Interviewer: A phenylalanine lies at the heart of this site, on one of two target strands that flank a strand of the binder. The target is a PH domain-like protein from Candida tenuis, and the binder is a 79-residue minibinder.

Target sequence: MLFEKEKNPPYTTKGVGELKLLKNSETGKSRILVRADGGLRVLLNSGIQGNFQYETISDGLVRFPVINSDQKLDTFVIKVKTKDDGEQLVAKLNELKN

Starting binder: SPPPDDDLPGYFAVPFGNGDAEVVAFSISSPEERARYRVALFEFIMAADPDIGPERARRYIDREVALMEAELARRRAAQ

Predicted starting complex, target first:
């Protein structure tokens, strides 16, 4: 398993990286950013949209749907270390959305 | 005050108690992608939280796919 290369992976993105929530104090817009490989690879970069209610799937698993202007539909699952981390993330996402 | 983020000019980091996160994403725009998504997301959820149980995981996936299909249909009808 570990030595097999994924040739047609079922996912568009998969990885582990540092999660940041970002806010522009002049516009009030907020974003989520997850980057891996010391910042060289972007795993998630999206606006935190006010038309969504962000939710957990289960303990430590947070869903993050993205529907962009290109009519592409992506669904993201974000796994964090603990249940409390997941709840804190969801609360902050719903606080920051606009 | 939070420090500026070098990668997003004009943005500042919002403090909260998070560190690293694992992210998995699937495109679900086409029927073929949705078929692959159902299988792959189920496997990811079961590996990440086996206590959810397979029935709840499948129900979550079915509900999400139905909601996203409805949203896609609305956007296509508006074009």
């Amino acid at each position: 398993m570990l030595f097999e290369k994924e040739k047609n992976p079922p996912y568009t993105t998969k990885g582990v990286g540092e999660l940041k929530l970002l806010k522009n104090s002049e516009t009030g817009k907020s974003r989520i950013l997850v980057r891996a490989d010391g910042g060289l690879r972007v795993l998630l970069n999206s606006g935190i949209q006010g038309n969504f209610q962000y939710e957990t799937i289960s303990d430590g698993l947070v869903r993050f749907p993205v529907i962009n202007s290109d009519q592409k539909l992506d669904t993201f699952v974000i796994k964090v270390k603990t249940k409390d981390d997941g709840e804190q993330l969801v609360a902050k996402l719903n606080e920051l959305k606009n | 005050s939070p420090p500026p983020d070098d990668d997003l000019p004009g943005y500042f980091a919002v403090p909260f108690g998070n560190g690293d996160a694992e992210v998995v994403a699937f495109s679900i725009s086409s029927p073929e992608e949705r078929a692959r998504y159902r299988v792959a997301l189920f496997e990811f959820i079961m590996a990440a939280d086996p206590d959810i149980g397979p029935e709840r995981a499948r129900r979550y996936i079915d509900r999400e796919v139905a909601l996203m299909e409805a949203e896609l249909a609305r956007r296509r009808a508006a074009q």

How do they meet?

Designer: That residue is target Phe76, and binder Val23 and Ala25 rest against it. Their strand forms backbone hydrogen bonds with the target on both sides, the preceding loop follows target residues 19 to 24, and two helices cover the surface around target Ile57 and Leu73. All structures and binding outcomes here are computed, not measured. Each round is compared with the incumbent, the best design so far.

Interviewer: Is G17L+F26R likely to hurt the interaction?

Designer: Yes, it is predicted to hurt badly. Binder Phe26 lies against target Pro10, Tyr11 and Thr75, while binder Gly17 only grazes the target. The variant cannot be placed reliably. Trading an aromatic ring for a charge may spoil the packing, but losing a flexible loop glycine could also matter.

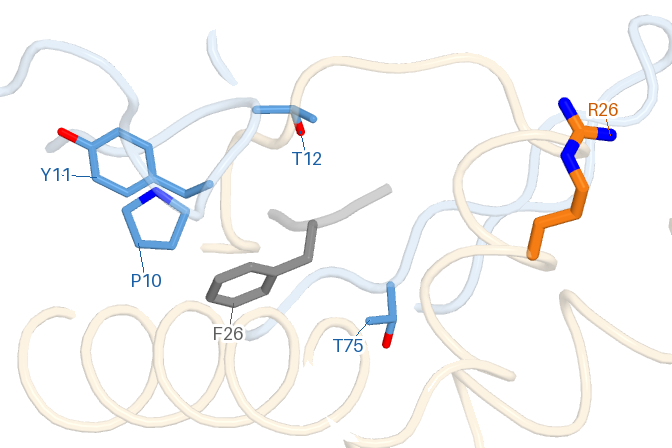
F26R is laid onto the earlier pose near target Pro10, Tyr11 and Thr75, with the old side chain gray, the new one orange and target residues blue. Each close-up shows one of several predicted models, with close polar atoms joined by dashes; the description keeps to bonds found in a majority of the models.

Interviewer: Should I prioritize A13R+A25P+Y60E?

Designer: Yes, predicted binding rises, and this becomes the incumbent. Where binder Ala13 made little contact, Arg13 forms a salt bridge with target Glu18 and lies along Lys20 and Leu22. Binder Pro25 gives up alanine's backbone hydrogen bonds to target Thr12 and Thr13 but adds packing against Tyr11 and Lys14. Binder Glu60 exchanges tyrosine's contacts with target Ile57 and Arg63 for a hydrogen bond to Ser58. No single change can take the credit.

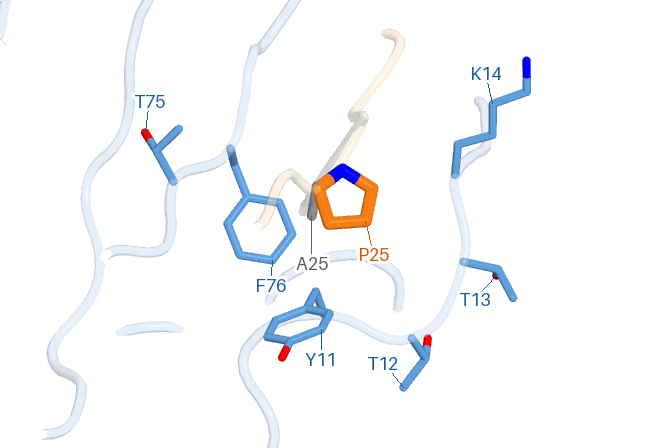
A25P is shown with target Tyr11, Thr12, Thr13, Lys14 and Phe76.

Interviewer: Does binding get worse or better with E22D+F26P?

Designer: Much worse, the prediction says, with no dependable pose. The backbones of binder Glu22 and Phe26 pair with target Lys79 and Thr75, respectively. Proline lacks an amide hydrogen, so it plausibly breaks the pairing at 26, although this round cannot separate the changes.

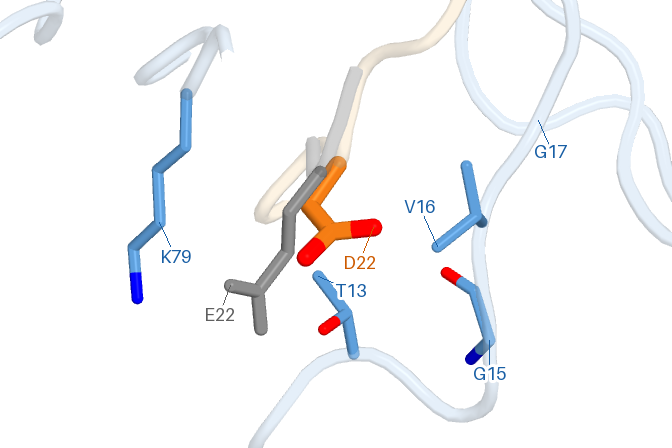
E22D is shown with target Val16 and Lys79.

Interviewer: Is F12Y+V23Y going to bind worse?

Designer: Yes, far worse in the model, which finds no convincing placement. Binder Phe12 holds target Lys23 through its backbone, whereas binder Val23 nestles against target Val34, Leu44 and Phe76. I suspect tyrosine is too large and polar for that hydrophobic pocket.

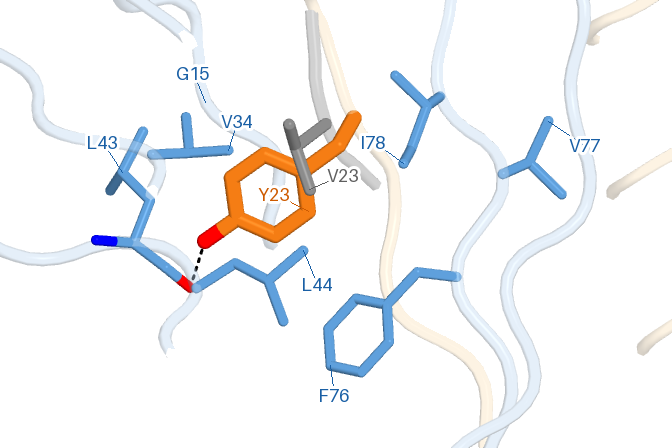
V23Y is shown among target Val34, Leu44 and Phe76.

Interviewer: Would R13I+D20Q+Q79V harm the interaction?

Designer: Yes, it is expected to. Binder Ile13 keeps the packing on target Lys20 and Leu22 but cannot form the salt bridge to Glu18. Binder Gln20 loosens contact with target Val16 and Gly17, and binder Val79 loses glutamine's hydrogen bond to target Gln71. These losses may add up.

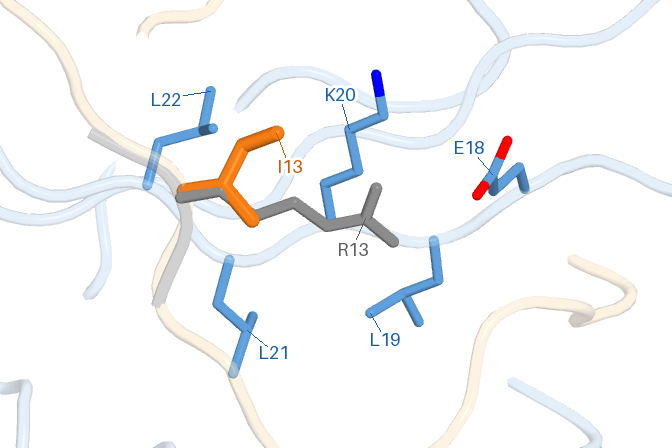
R13I is shown with target Glu18, Lys20 and Leu22.

Interviewer: Does P25F+S29V+E64W deserve priority?

Designer: No, predicted binding falls sharply. Binder Phe25 regains a backbone bond to target Thr12 but loses proline's packing on Tyr11 and Thr13. Binder Val29 drops serine's hydrogen bond to the backbone of target Leu73. Binder Trp64 touches more surface but forfeits the salt bridge to target Arg63. Added bulk apparently fails to replace those polar contacts.

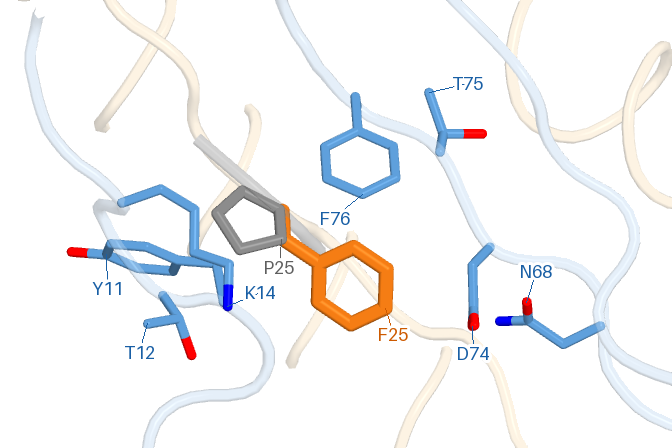
P25F is shown with target Thr12, Lys14, Asp74 and Phe76.

Interviewer: Is binding worse or better with E22W+E64N?

Designer: Most likely neither, by the prediction, so the incumbent stays. Binder Trp22 keeps the backbone bond to target Lys79 and adds packing there and on Gly15. Binder Asn64 still touches target Ile57 but loses the bridge to Arg63. Either that bridge is dispensable or the tryptophan compensates.

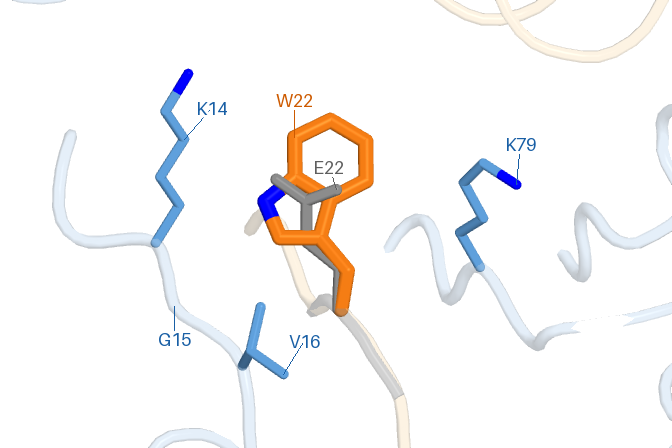
E22W is shown beside target Gly15, Val16 and Lys79.

Interviewer: Will D7Y+G10D+E71K bind worse?

Designer: Yes, modelled binding is much worse. Binder Tyr7 replaces a salt bridge to target Arg35 with packing, though binder Asp6 takes over the bridge. Binder Asp10 loses glycine's backbone hydrogen bond to target Asn24, and binder Lys71 loses contact with target Leu73. The loop may need glycine's flexibility, but the cause is unresolved.

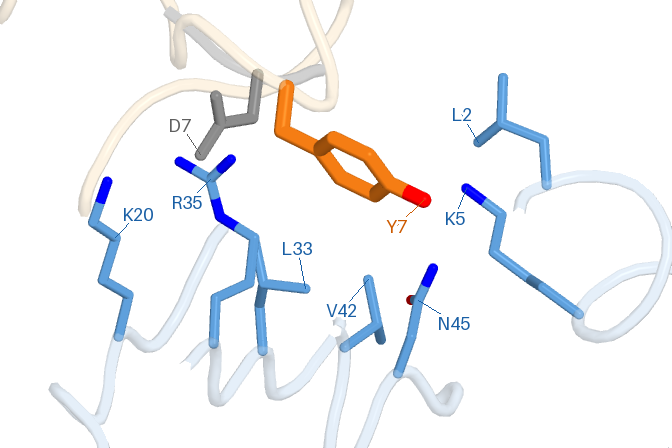
D7Y is shown with target Leu33, Arg35 and Val42.

Interviewer: Is F16T+I28V likely to weaken the interaction?

Designer: No, it is predicted to help, and both changes join the incumbent. Binder Thr16 sheds phenylalanine's contacts with target Leu19 and Leu89, keeps Leu21, and gains a backbone hydrogen bond to Gln88. Binder Val28 touches target Leu73 and Asp74, without isoleucine's backbone bond to Leu73. Binder Leu67 and Met68 gain packing, but these mixed contacts do not clearly explain the improvement.

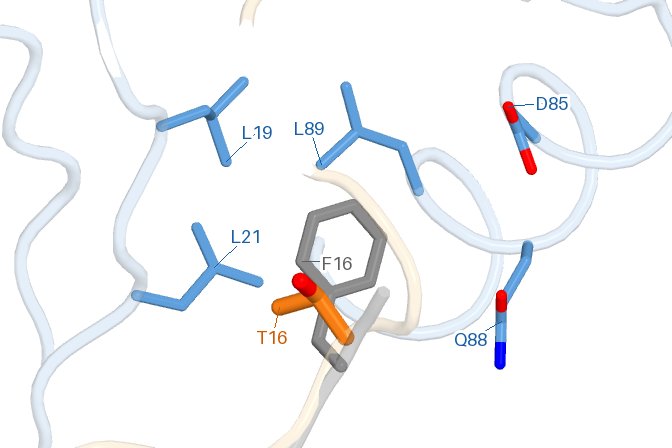
F16T is shown with target Leu19, Leu21, Gln88 and Leu89.

Interviewer: Should R13K+E60M be high on my list to make?

Designer: No, move it down; computed binding drops steeply. Binder Lys13 keeps the positive charge, yet loses arginine's bridge to target Glu18 and most of its packing. Binder Met60 touches target Ser58 as glutamate does. That suggests arginine's reach and broad charged tip matter, though its replacement is not tested alone.

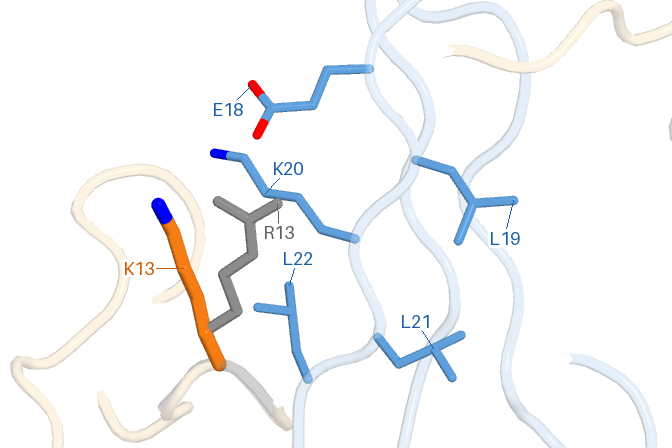
R13K is shown beside target Glu18, Lys20 and Leu22.

Interviewer: Which way does binding go with D20H+V23T+V28W?

Designer: Far worse, according to the model. Binder His20 gains a hydrogen bond to target Asp37. However, binder Thr23 keeps target Val34 while losing Leu43 and Ile78, and binder Trp28 hardly engages target Leu73 and Asp74, where valine sits closely. A hydroxyl in the hydrophobic pocket and excess bulk at 28 are both plausible costs.

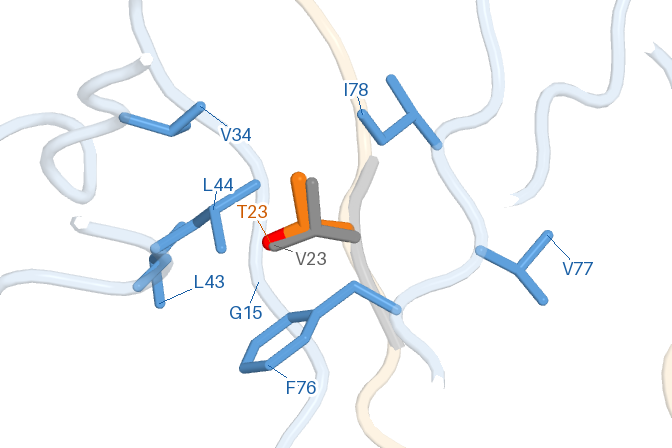
V23T is shown among target Val34, Leu43 and Ile78.

Interviewer: Is F44I+D49N going to bind worse?

Designer: No, it is predicted to bind better and becomes the incumbent. Binder Ile44 settles against target Leu61, which phenylalanine only brushed. Binder Asp49 sat near the like charge of target Asp59, whereas neutral Asn49 hydrogen-bonds to that residue's backbone and to target Ser58. Closer packing and relief of repulsion may both contribute.

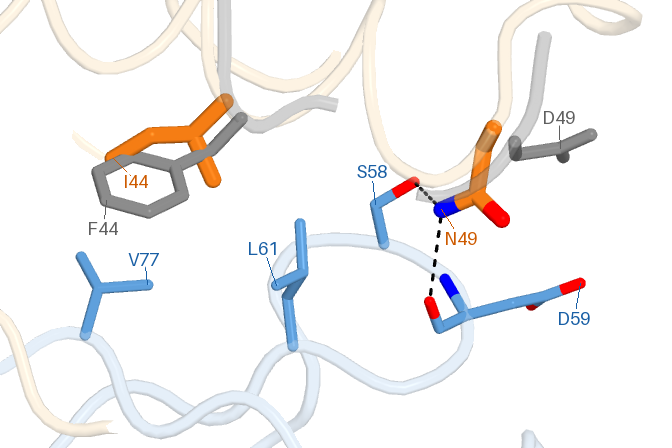
D49N and F44I are shown with target Ser58, Asp59 and Leu61.

Interviewer: Would P25I+R75F hurt the interaction?

Designer: No, predicted binding stays about the same, and neither change is kept. Unlike proline, binder Ile25 makes backbone bonds to target Thr12 and Thr13. Binder Phe75 still touches target Ile67 but loses arginine's hydrogen bond to the Gln71 backbone. The effects may cancel, or both may be small.

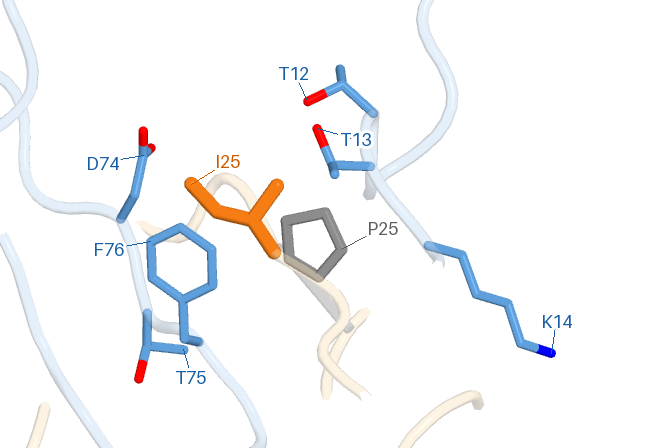
P25I is shown with target Thr12, Thr13, Asp74 and Phe76.

Interviewer: Should I favor F12E+E22D?

Designer: There is no particular reason to; expected binding is about unchanged, and the incumbent stands. Binder positions 12 and 22 keep their backbone bonds to target Lys23 and Lys79, which need no particular side chain. This tolerance points toward F26P and V23Y as the likelier causes of the earlier losses involving these positions.

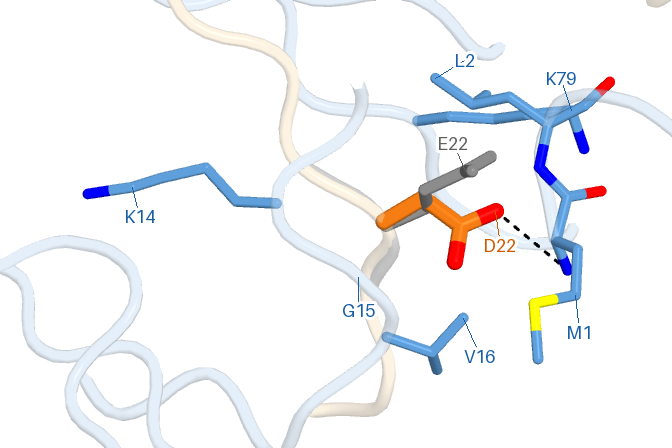
E22D is shown near target Gly15, Val16 and Lys79.

Interviewer: Does R13D+A21W make binding worse or better?

Designer: Much worse, the model indicates. Binder Asp13 loses arginine's salt bridge, carries the same charge as target Glu18, and makes little contact. Binder Trp21 reaches beyond alanine's partner, target Leu19, to Ile78, Val80 and Leu89, but binder Gly19 loses its backbone bond to target Leu19. The large ring may disturb the neighboring pairing.

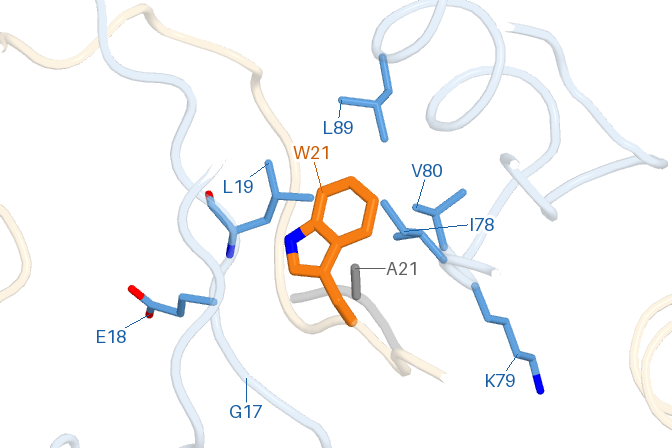
A21W is shown with target Leu19, Ile78, Val80 and Leu89.

Interviewer: Will E22V+E71Q bind worse?

Designer: No, about equally in the prediction, so it is not adopted. Binder Val22 loses packing on target Val16 but preserves the backbone bond to Lys79. Binder Gln71 gives up a salt bridge to target Arg63, keeps Phe52 and adds Leu73. Again, position 22 seems to work mainly through its backbone.

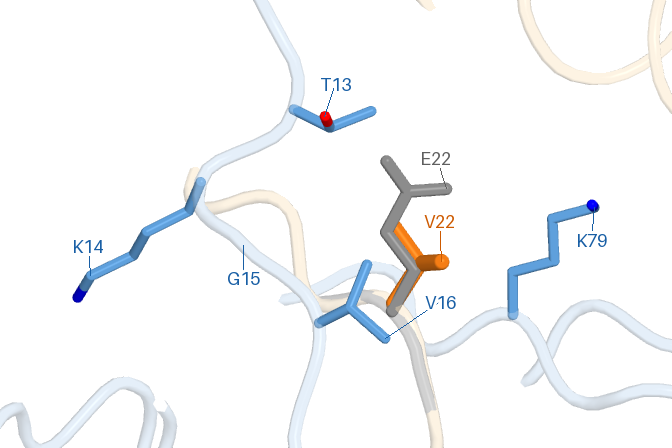
E22V is shown beside target Val16 and Lys79.

Interviewer: Is G10R+L41R likely to damage the interaction?

Designer: Yes, the predicted damage is severe, and no trustworthy pose emerges. Binder Gly10 only skims the target around Asn24, while binder Leu41 rests on target Ile57. Arginine could restrict the loop or disrupt the helix's hydrophobic packing, but there are no reliable new contacts to tell which.

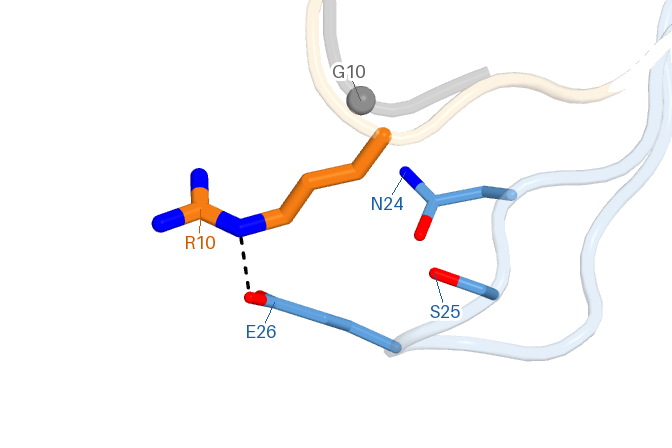
G10R is shown with target Asn24, Ser25 and Glu26.

Interviewer: Which design comes out best overall?

Designer: The one carrying A13R+F16T+A25P+I28V+F44I+D49N+Y60E. It is predicted to bind far better than the start, with a confidently modelled interface.

Final binder: SPPPDDDLPGYFRVPTGNGDAEVVPFSVSSPEERARYRVALFEIIMAANPDIGPERARREIDREVALMEAELARRRAAQ

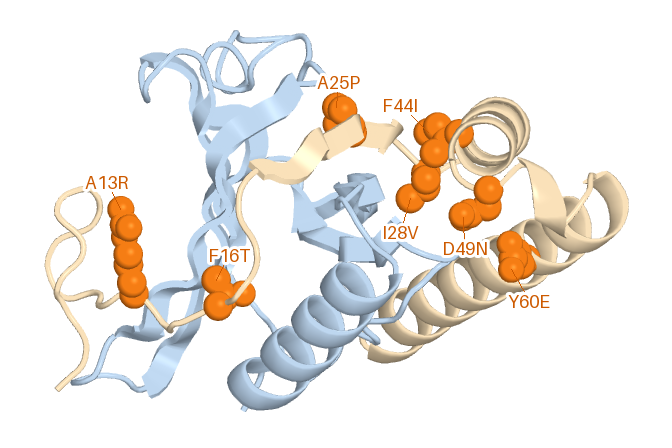
The final complex is shown with the target pale blue, the binder pale orange and side chains that differ from the start as orange spheres.

Interviewer: What does this target want from a binder?

Designer: The predictions favor a binder strand, residues 20 to 26, paired with target Gly15 and Gly17 on one side and Thr75, Val77 and Lys79 on the other. Since changes come in groups, the side-chain preferences are inferences. Binder position 23 suits a compact hydrophobic residue such as valine, and position 13 suits arginine, which reaches target Glu18 while packing along Lys20 and Leu22. Binder position 26 is best left as phenylalanine, 25 accepts proline or isoleucine, and 22 tolerates varied side chains.

Around that strand, the favored binder has modest side chains at 16 and 28, isoleucine at 44 against target Leu61, and a neutral hydrogen-bonding residue at 49 beside target Asp59. The predictions argue against replacing binder Arg13 or Gly10, putting bulky or polar residues at 23, or placing proline or arginine at 26. They also give no reason to add large aromatic residues merely to touch more of the target.